# Designing a minibinder for a TfoX/Sxy family protein

The target is a TfoX/Sxy family DNA transformation protein from Bacteroidota.

Target sequence: MNTLSNIKNIGPKTVQMLHDIGISSLEDLLQADYREIKKRLIARGIRPHLNMFYAIEMGLQNRTWHSITEQEKREIQHILGMAE

Starting binder: SIPAYLAGIDEQLARLEALAAQVPPDPEARRHIENMQEIFRKLKRRFEELRRRIEAGGPGGEEAEELAAEENALRRKFKRGPAYLQMLADELLQ

Here is the predicted structure of the unmutated complex.
Amino acid sequence: MNTLSNIKNIGPKTVQMLHDIGISSLEDLLQADYREIKKRLIARGIRPHLNMFYAIEMGLQNRTWHSITEQEKREIQHILGMAE
Amino acid sequence: SIPAYLAGIDEQLARLEALAAQVPPDPEARRHIENMQEIFRKLKRRFEELRRRIEAGGPGGEEAEELAAEENALRRKFKRGPAYLQMLADELLQ
């Protein structure tokens, strides 16, 4: 099954936030645009945080969130137009 | 490197063929495998096109930044694939 709850680093709160913006399956999340996720969160009054995107990306790669490299962080920051 | 990513995609496609041979003849399971195969095949085509654009573009130029960004995007998609395949295999072979 394509459930979000089986993804590393992603807890129930993040699962609920993803559901609220229309991402209800692993397949949806694999295809999702991070910029669109940010946009939808802002539209719902939720402040997007870089740590959430780091956790999502590592989970999609089946890696613990500690394993993200500085280069990988910079790539995500660039995509989102966000700085630490 | 692009050649390494292409080889890795071929390995994942071979794993999907092996998985298809092991699962029960369930249409839902086969549909998931076929969807994953198409994801990897599309990714392979995008890496092949990127390689051609890099070879055609020559050293330096405005396109170089766009090509690097595209390579980073495709690399991210590639890194997600093996994890998803493993989760699918675990689900289907319980």
């Amino acid at each position: 099954m394509n459930t979000l709850s089986n993804i590393k680093n992603i807890g129930p709160k993040t699962v609920q936030m993803l559901h609220d913006i229309g991402i209800s399956s692993l397949e949806d999340l694999l295809q999702a645009d991070y910029r669109e996720i940010k946009k939808r969160l802002i539209a719902r009054g939720i402040r997007p945080h870089l740590n959430m995107f780091y956790a999502i990306e590592m989970g999609l790669q089946n890696r613990t969130w500690h394993s993200i490299t500085e280069q990988e962080k910079r790539e995500i920051q660039h995509i989102l137009g966000m700085a630490e | 490197s692009i050649p390494a990513y292409l080889a890795g995609i071929d390995e994942q496609l071979a794993r999907l063929e092996a998985l298809a041979a092991q699962v029960p003849p369930d249409p839902e399971a086969r549909r998931h495998i076929e969807n994953m195969q198409e994801i990897f095949r599309k990714l392979k085509r995008r890496f092949e096109e990127l390689r051609r654009r890099i070879e055609a573009g020559g050293p330096g130029g405005e396109e170089a930044e766009e090509l690097a960004a595209e390579e980073n995007a495709l690399r991210r998609k590639f890194k997600r694939g093996p994890a998803y395949l493993q989760m699918l295999a675990d689900e289907l072979l319980q």

All structures and changes in binding described here are computed predictions, with no laboratory measurement behind them.

## Helices 2 and 3 around the target's Leu30

Round 1. What does Ile39Phe do in the binder's helix 2?

Result: The modelled interface improves. Ile39 has no consistent contact, whereas the larger ring just reaches the target's Leu30 and Gln31. Binder His32 and Tyr84 also gain contacts with target Glu27, so the benefit may be partly indirect. Phe39 joins the best design so far, the basis for each new round.

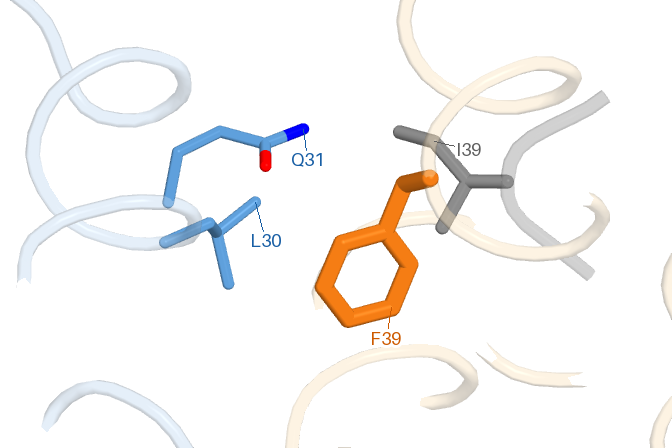
Ile39Phe beside target Leu30 and Gln31, with the old side chain gray, the new one orange and target residues blue. Here and below, any dashes link polar atoms that lie close in one sampled model; the text goes by what most predictions agree on, which may be fewer bonds.

Round 2. How does Ala83Arg fare in helix 3?

Result: The modelled interface deteriorates. Arginine keeps alanine's packing on target Gln61 and adds Asn62, but binder Tyr84 loses its hydrogen bonds to target Asn2 and Glu27, which may outweigh the gain. Ala83 stays.

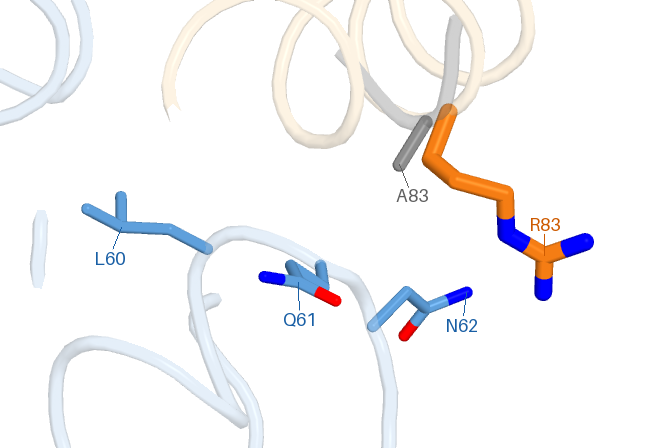
Ala83Arg with target Leu60, Gln61 and Asn62.

Round 3. What if Lys77Arg, Arg80Ala and Ala83Arg come together?

Result: The trio makes the modelled interface deteriorate and is dropped. Arg77, unlike the loosely touching lysine, takes over Arg80's hydrogen bond to the target's Leu30 backbone and its salt bridge with Glu57. Arg83 moves the packing at its position from target Gln61 to Asn62. Binder Tyr84 again loses hydrogen bonds, a possible cost.

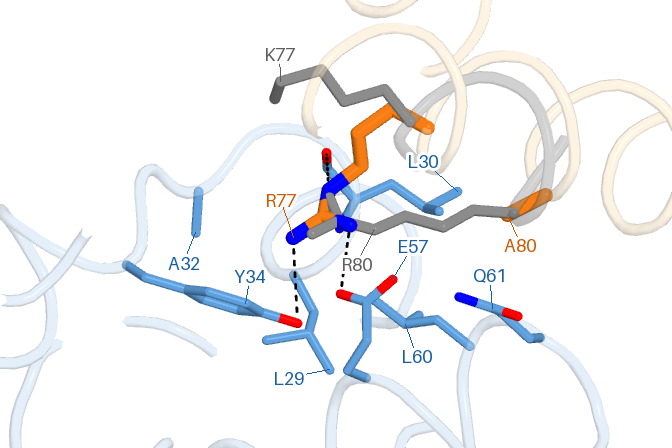
Arg80Ala and Lys77Arg near target Leu30, Tyr34, Glu57 and Leu60.

Round 4. What comes of His32Arg, Arg76Lys and Lys77Leu?

Result: The modelled interface deteriorates, so none is kept. Lys76 preserves the salt bridge with target Glu75, and Leu77 remains peripheral. In helix 2, Arg32 bonds to the target's Met1 backbone but gives up histidine's hydrogen bond to Glu27, perhaps a poor trade.

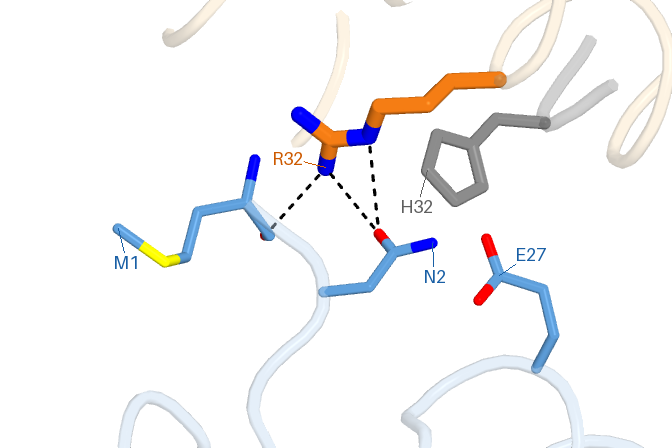
His32Arg with target Met1, Asn2 and Glu27.

Round 5. How do Lys79Tyr, Arg80Glu and Tyr84Phe affect helix 3?

Result: The modelled interface deteriorates sharply, with no reliable placement of the binder. Lys79 had packed on target Gln61, Arg80 had paired with Glu57, and Tyr84 had bonded to Asn2 and Glu27. Reversing a charge and removing a hydroxyl could both hurt. All three are discarded.

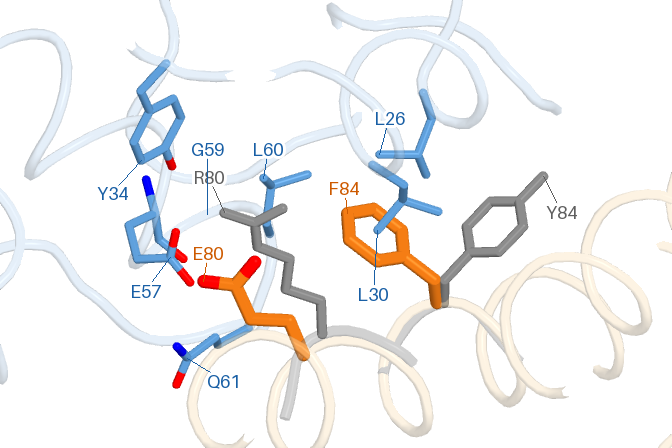
Tyr84Phe and Arg80Glu laid onto the earlier pose, near target Leu26, Leu30 and Glu57.

Round 6. What about Lys77Arg and Ala83Arg, with Arg80 left in place?

Result: This pair brings a severe deterioration of the modelled interface and is set aside. The old residues lay by target Leu30 and Gln61, but the new pose is too uncertain to interpret. Three nearby arginines might crowd or repel one another.

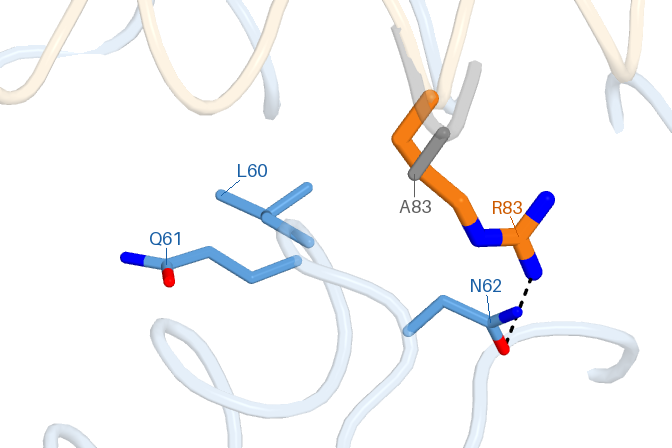
Ala83Arg beside target Leu60, Gln61 and Asn62.

Round 7. What follows from Asn35Leu and Met36Phe in helix 2, plus Leu88Asp in helix 3?

Result: The modelled interface deteriorates greatly, leaving no dependable pose, and the set is rejected. Leucine cannot make Asn35's hydrogen bond to target Glu27. The other mutations add bulk near target Leu30 and charge near Met1, so any of them could contribute.

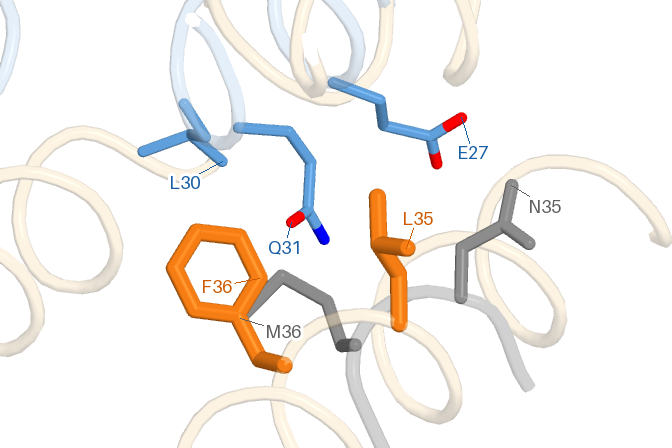
Asn35Leu and Met36Phe laid onto the earlier pose, by target Glu27, Leu30 and Gln31.

Round 8. How does Lys77Arg perform alongside Pro82Val?

Result: The modelled interface improves greatly, and both mutations carry forward. Arg77 hydrogen-bonds to the target's Gln31 backbone, which lysine only grazed. Neither residue at binder position 82 makes lasting target contact, but removing proline may regularize helix 3. Their separate contributions are unknown.

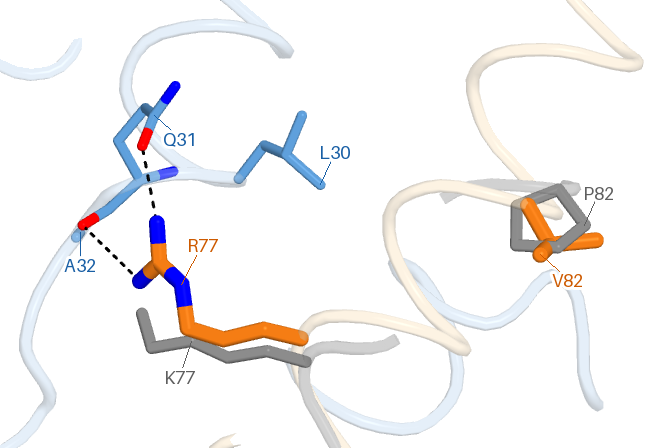
Lys77Arg and Pro82Val, with target Leu30, Gln31 and Ala32.

## Helix 3 opposite the target's Glu57

Round 9. What happens with Arg80Asp and Tyr84Phe?

Result: A steep deterioration of the modelled interface rules out the pair. Asp80 puts negative charge beside target Glu57, where arginine formed a salt bridge. Phe84 keeps tyrosine's packing but lacks the hydroxyl that bonded to target Glu27.

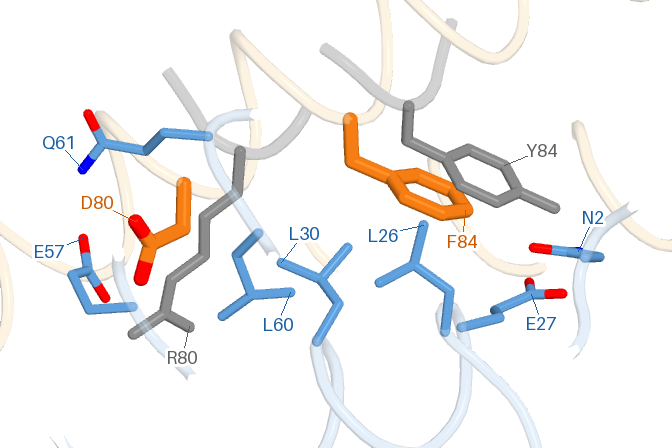
Arg80Asp and Tyr84Phe near target Glu27, Leu30, Glu57 and Leu60.

Round 10. And Arg80Glu alone?

Result: The modelled interface deteriorates heavily, so Arg80 remains. The binder adopts a different pose, with Glu80 merely brushing target Leu30. The backbone hydrogen bond there and the salt bridge to Glu57 are gone, suggesting that an acid is unwelcome here.

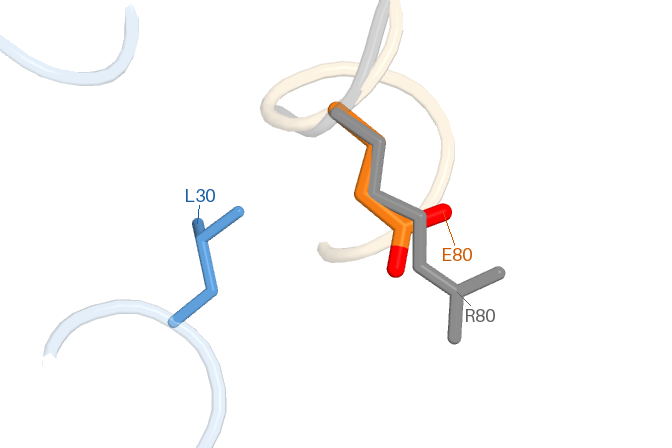
Arg80Glu and target Leu30, with the old binder laid onto the new pose.

Round 11. What do Ala73Leu, Arg80Ala and Ala83Arg do together?

Result: They improve the modelled interface substantially, and all enter the best design so far. The pose shifts, and Leu73 packs on target Tyr34 and Ile79, where alanine had no stable contact. Ala80 surrenders arginine's polar bonds, while Arg83 trades packing on target Gln61 for glancing contact with Leu60 and Asn62. Round 3 had the same residues at 77, 80 and 83 but lacked Leu73 and Val82, so context seems decisive.

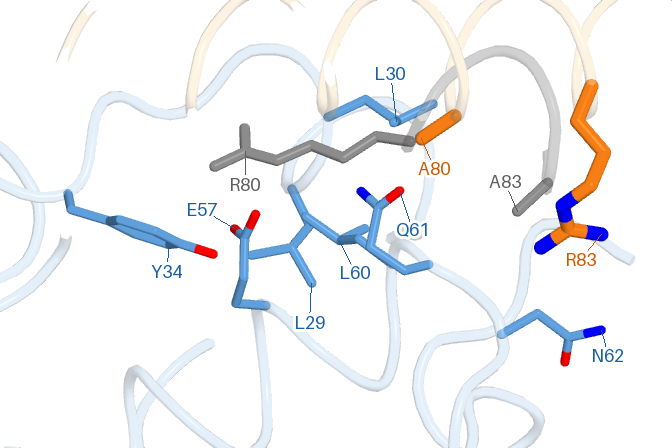
Arg80Ala and Ala83Arg near target Leu30, Glu57, Leu60 and Asn62.

## The target's Glu27, Leu30 and Arg35

Round 12. What does a hydroxyl change, through Phe39Tyr?

Result: The modelled interface deteriorates, and Phe39 stays. Both rings pack on target Leu30 and Gln31, but binder Met36 and Arg77 lose their packing on Leu30. The hydroxyl gains no hydrogen bond to the target and may unsettle its neighbours.

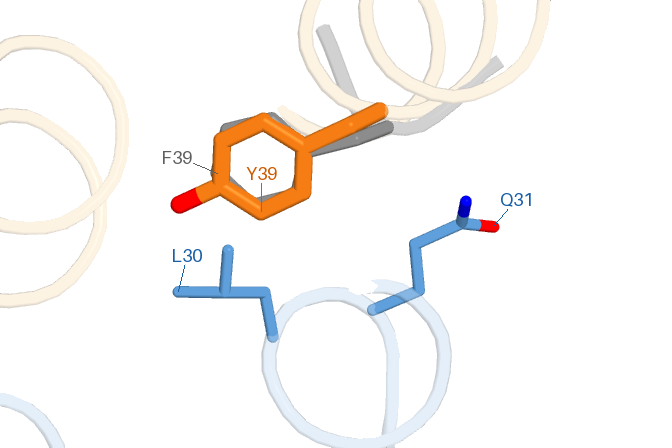
Phe39Tyr with target Leu30 and Gln31.

Round 13. How does the binder respond to Asn35Glu, Arg83Gln and Tyr84Arg?

Result: Here the modelled interface deteriorates markedly, and none is adopted. Glu35 replaces a hydrogen bond to target Glu27 with a like charge, and Gln83 loses arginine's faint contacts. Arg84 gains a salt bridge to target Glu27 but sheds tyrosine's packing on Met1 and Leu30.

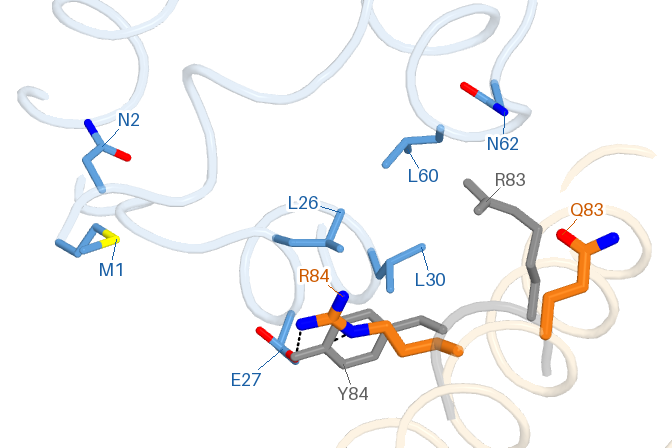
Tyr84Arg and Arg83Gln near target Glu27, Leu30 and Asn62.

Round 14. What is the effect of Glu70Tyr in helix 3?

Result: The modelled interface deteriorates badly, so Glu70 is retained. Its salt bridge with target Arg35 gives way to a light touch on Ile79, and binder Asn35 loses hydrogen bonds too. The charge pair probably helps hold the binder in position.

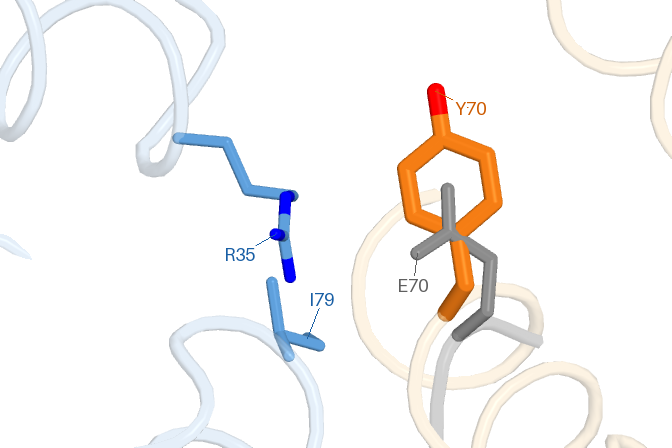
Glu70Tyr with target Arg35 and Ile79.

Round 15. What does Tyr84Asn do?

Result: It causes a large deterioration of the modelled interface and is not kept. Asparagine still packs on target Leu26 and Leu30 but loses Met1 and Glu27. This site apparently suits tyrosine's long reach, broad ring and hydroxyl.

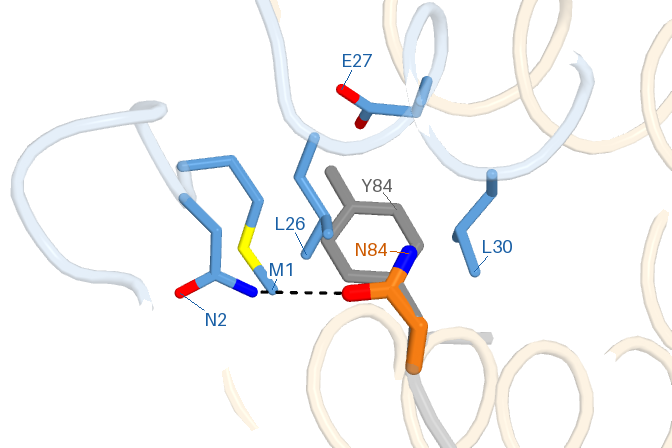
Tyr84Asn among target Met1, Leu26, Glu27 and Leu30.

## The target's Leu60 and Glu75

Round 16. How do Asn72His and Ala80Ser fare in helix 3?

Result: The modelled interface deteriorates, and both are left out. His72 preserves the hydrogen bond to target Glu75, and Ser80 adds one to the Leu60 backbone that alanine lacked. Binder Arg76 switches a salt bridge from target Glu57 to Glu72, while Arg77 picks up Glu57. These contacts offer no clear explanation.

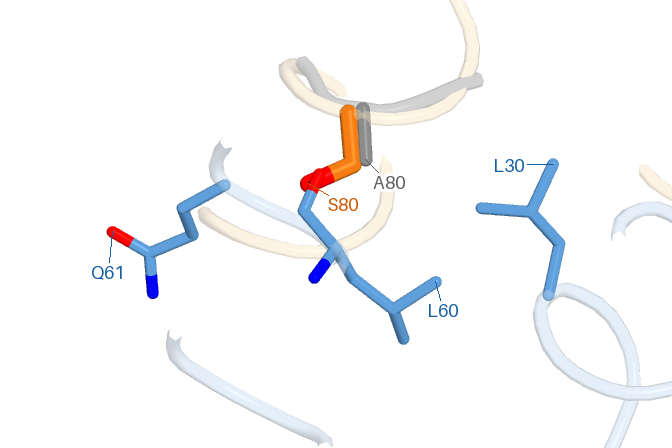
Ala80Ser with target Leu30, Leu60 and Gln61.

## What the target wants from a binder

The best design overall comes from round 11 and carries Ile39Phe, Ala73Leu, Lys77Arg, Arg80Ala, Pro82Val and Ala83Arg. Its modelled interface is confidently placed and greatly improved over the start.

Final binder: SIPAYLAGIDEQLARLEALAAQVPPDPEARRHIENMQEFFRKLKRRFEELRRRIEAGGPGGEEAEELAAEENLLRRRFKAGVRYLQMLADELLQ

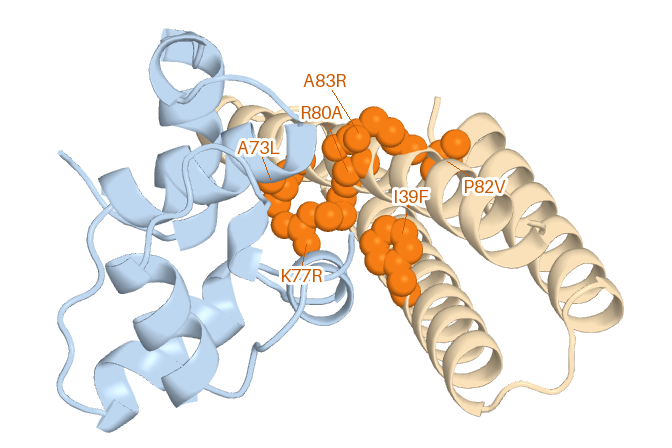
The final complex, with the target pale blue, the binder pale orange and side chains that differ from the start as orange spheres.

The predictions favor hydrophobic packing bordered by matched polar groups. Binder Phe39 and Tyr84 cover target Leu30, and Leu73 meets target Tyr34 and Ile79. Binder His32, Asn35 and Tyr84 hydrogen-bond to target Glu27. Binder Glu70 pairs with target Arg35, Arg76 pairs with target Glu57 and Glu75, and Arg77 bonds to the target backbone. Leu73, Arg77, Ala80, Val82 and Arg83 succeed in combinations, so none earns individual credit.

The predictions disfavor an acid at binder position 80, tyrosine at 39 or 70, and every tested variant that replaces Asn35 or Tyr84. Arginine at 83 is favored only in the setting of round 11, alongside Leu73, Arg77, Ala80 and Val82.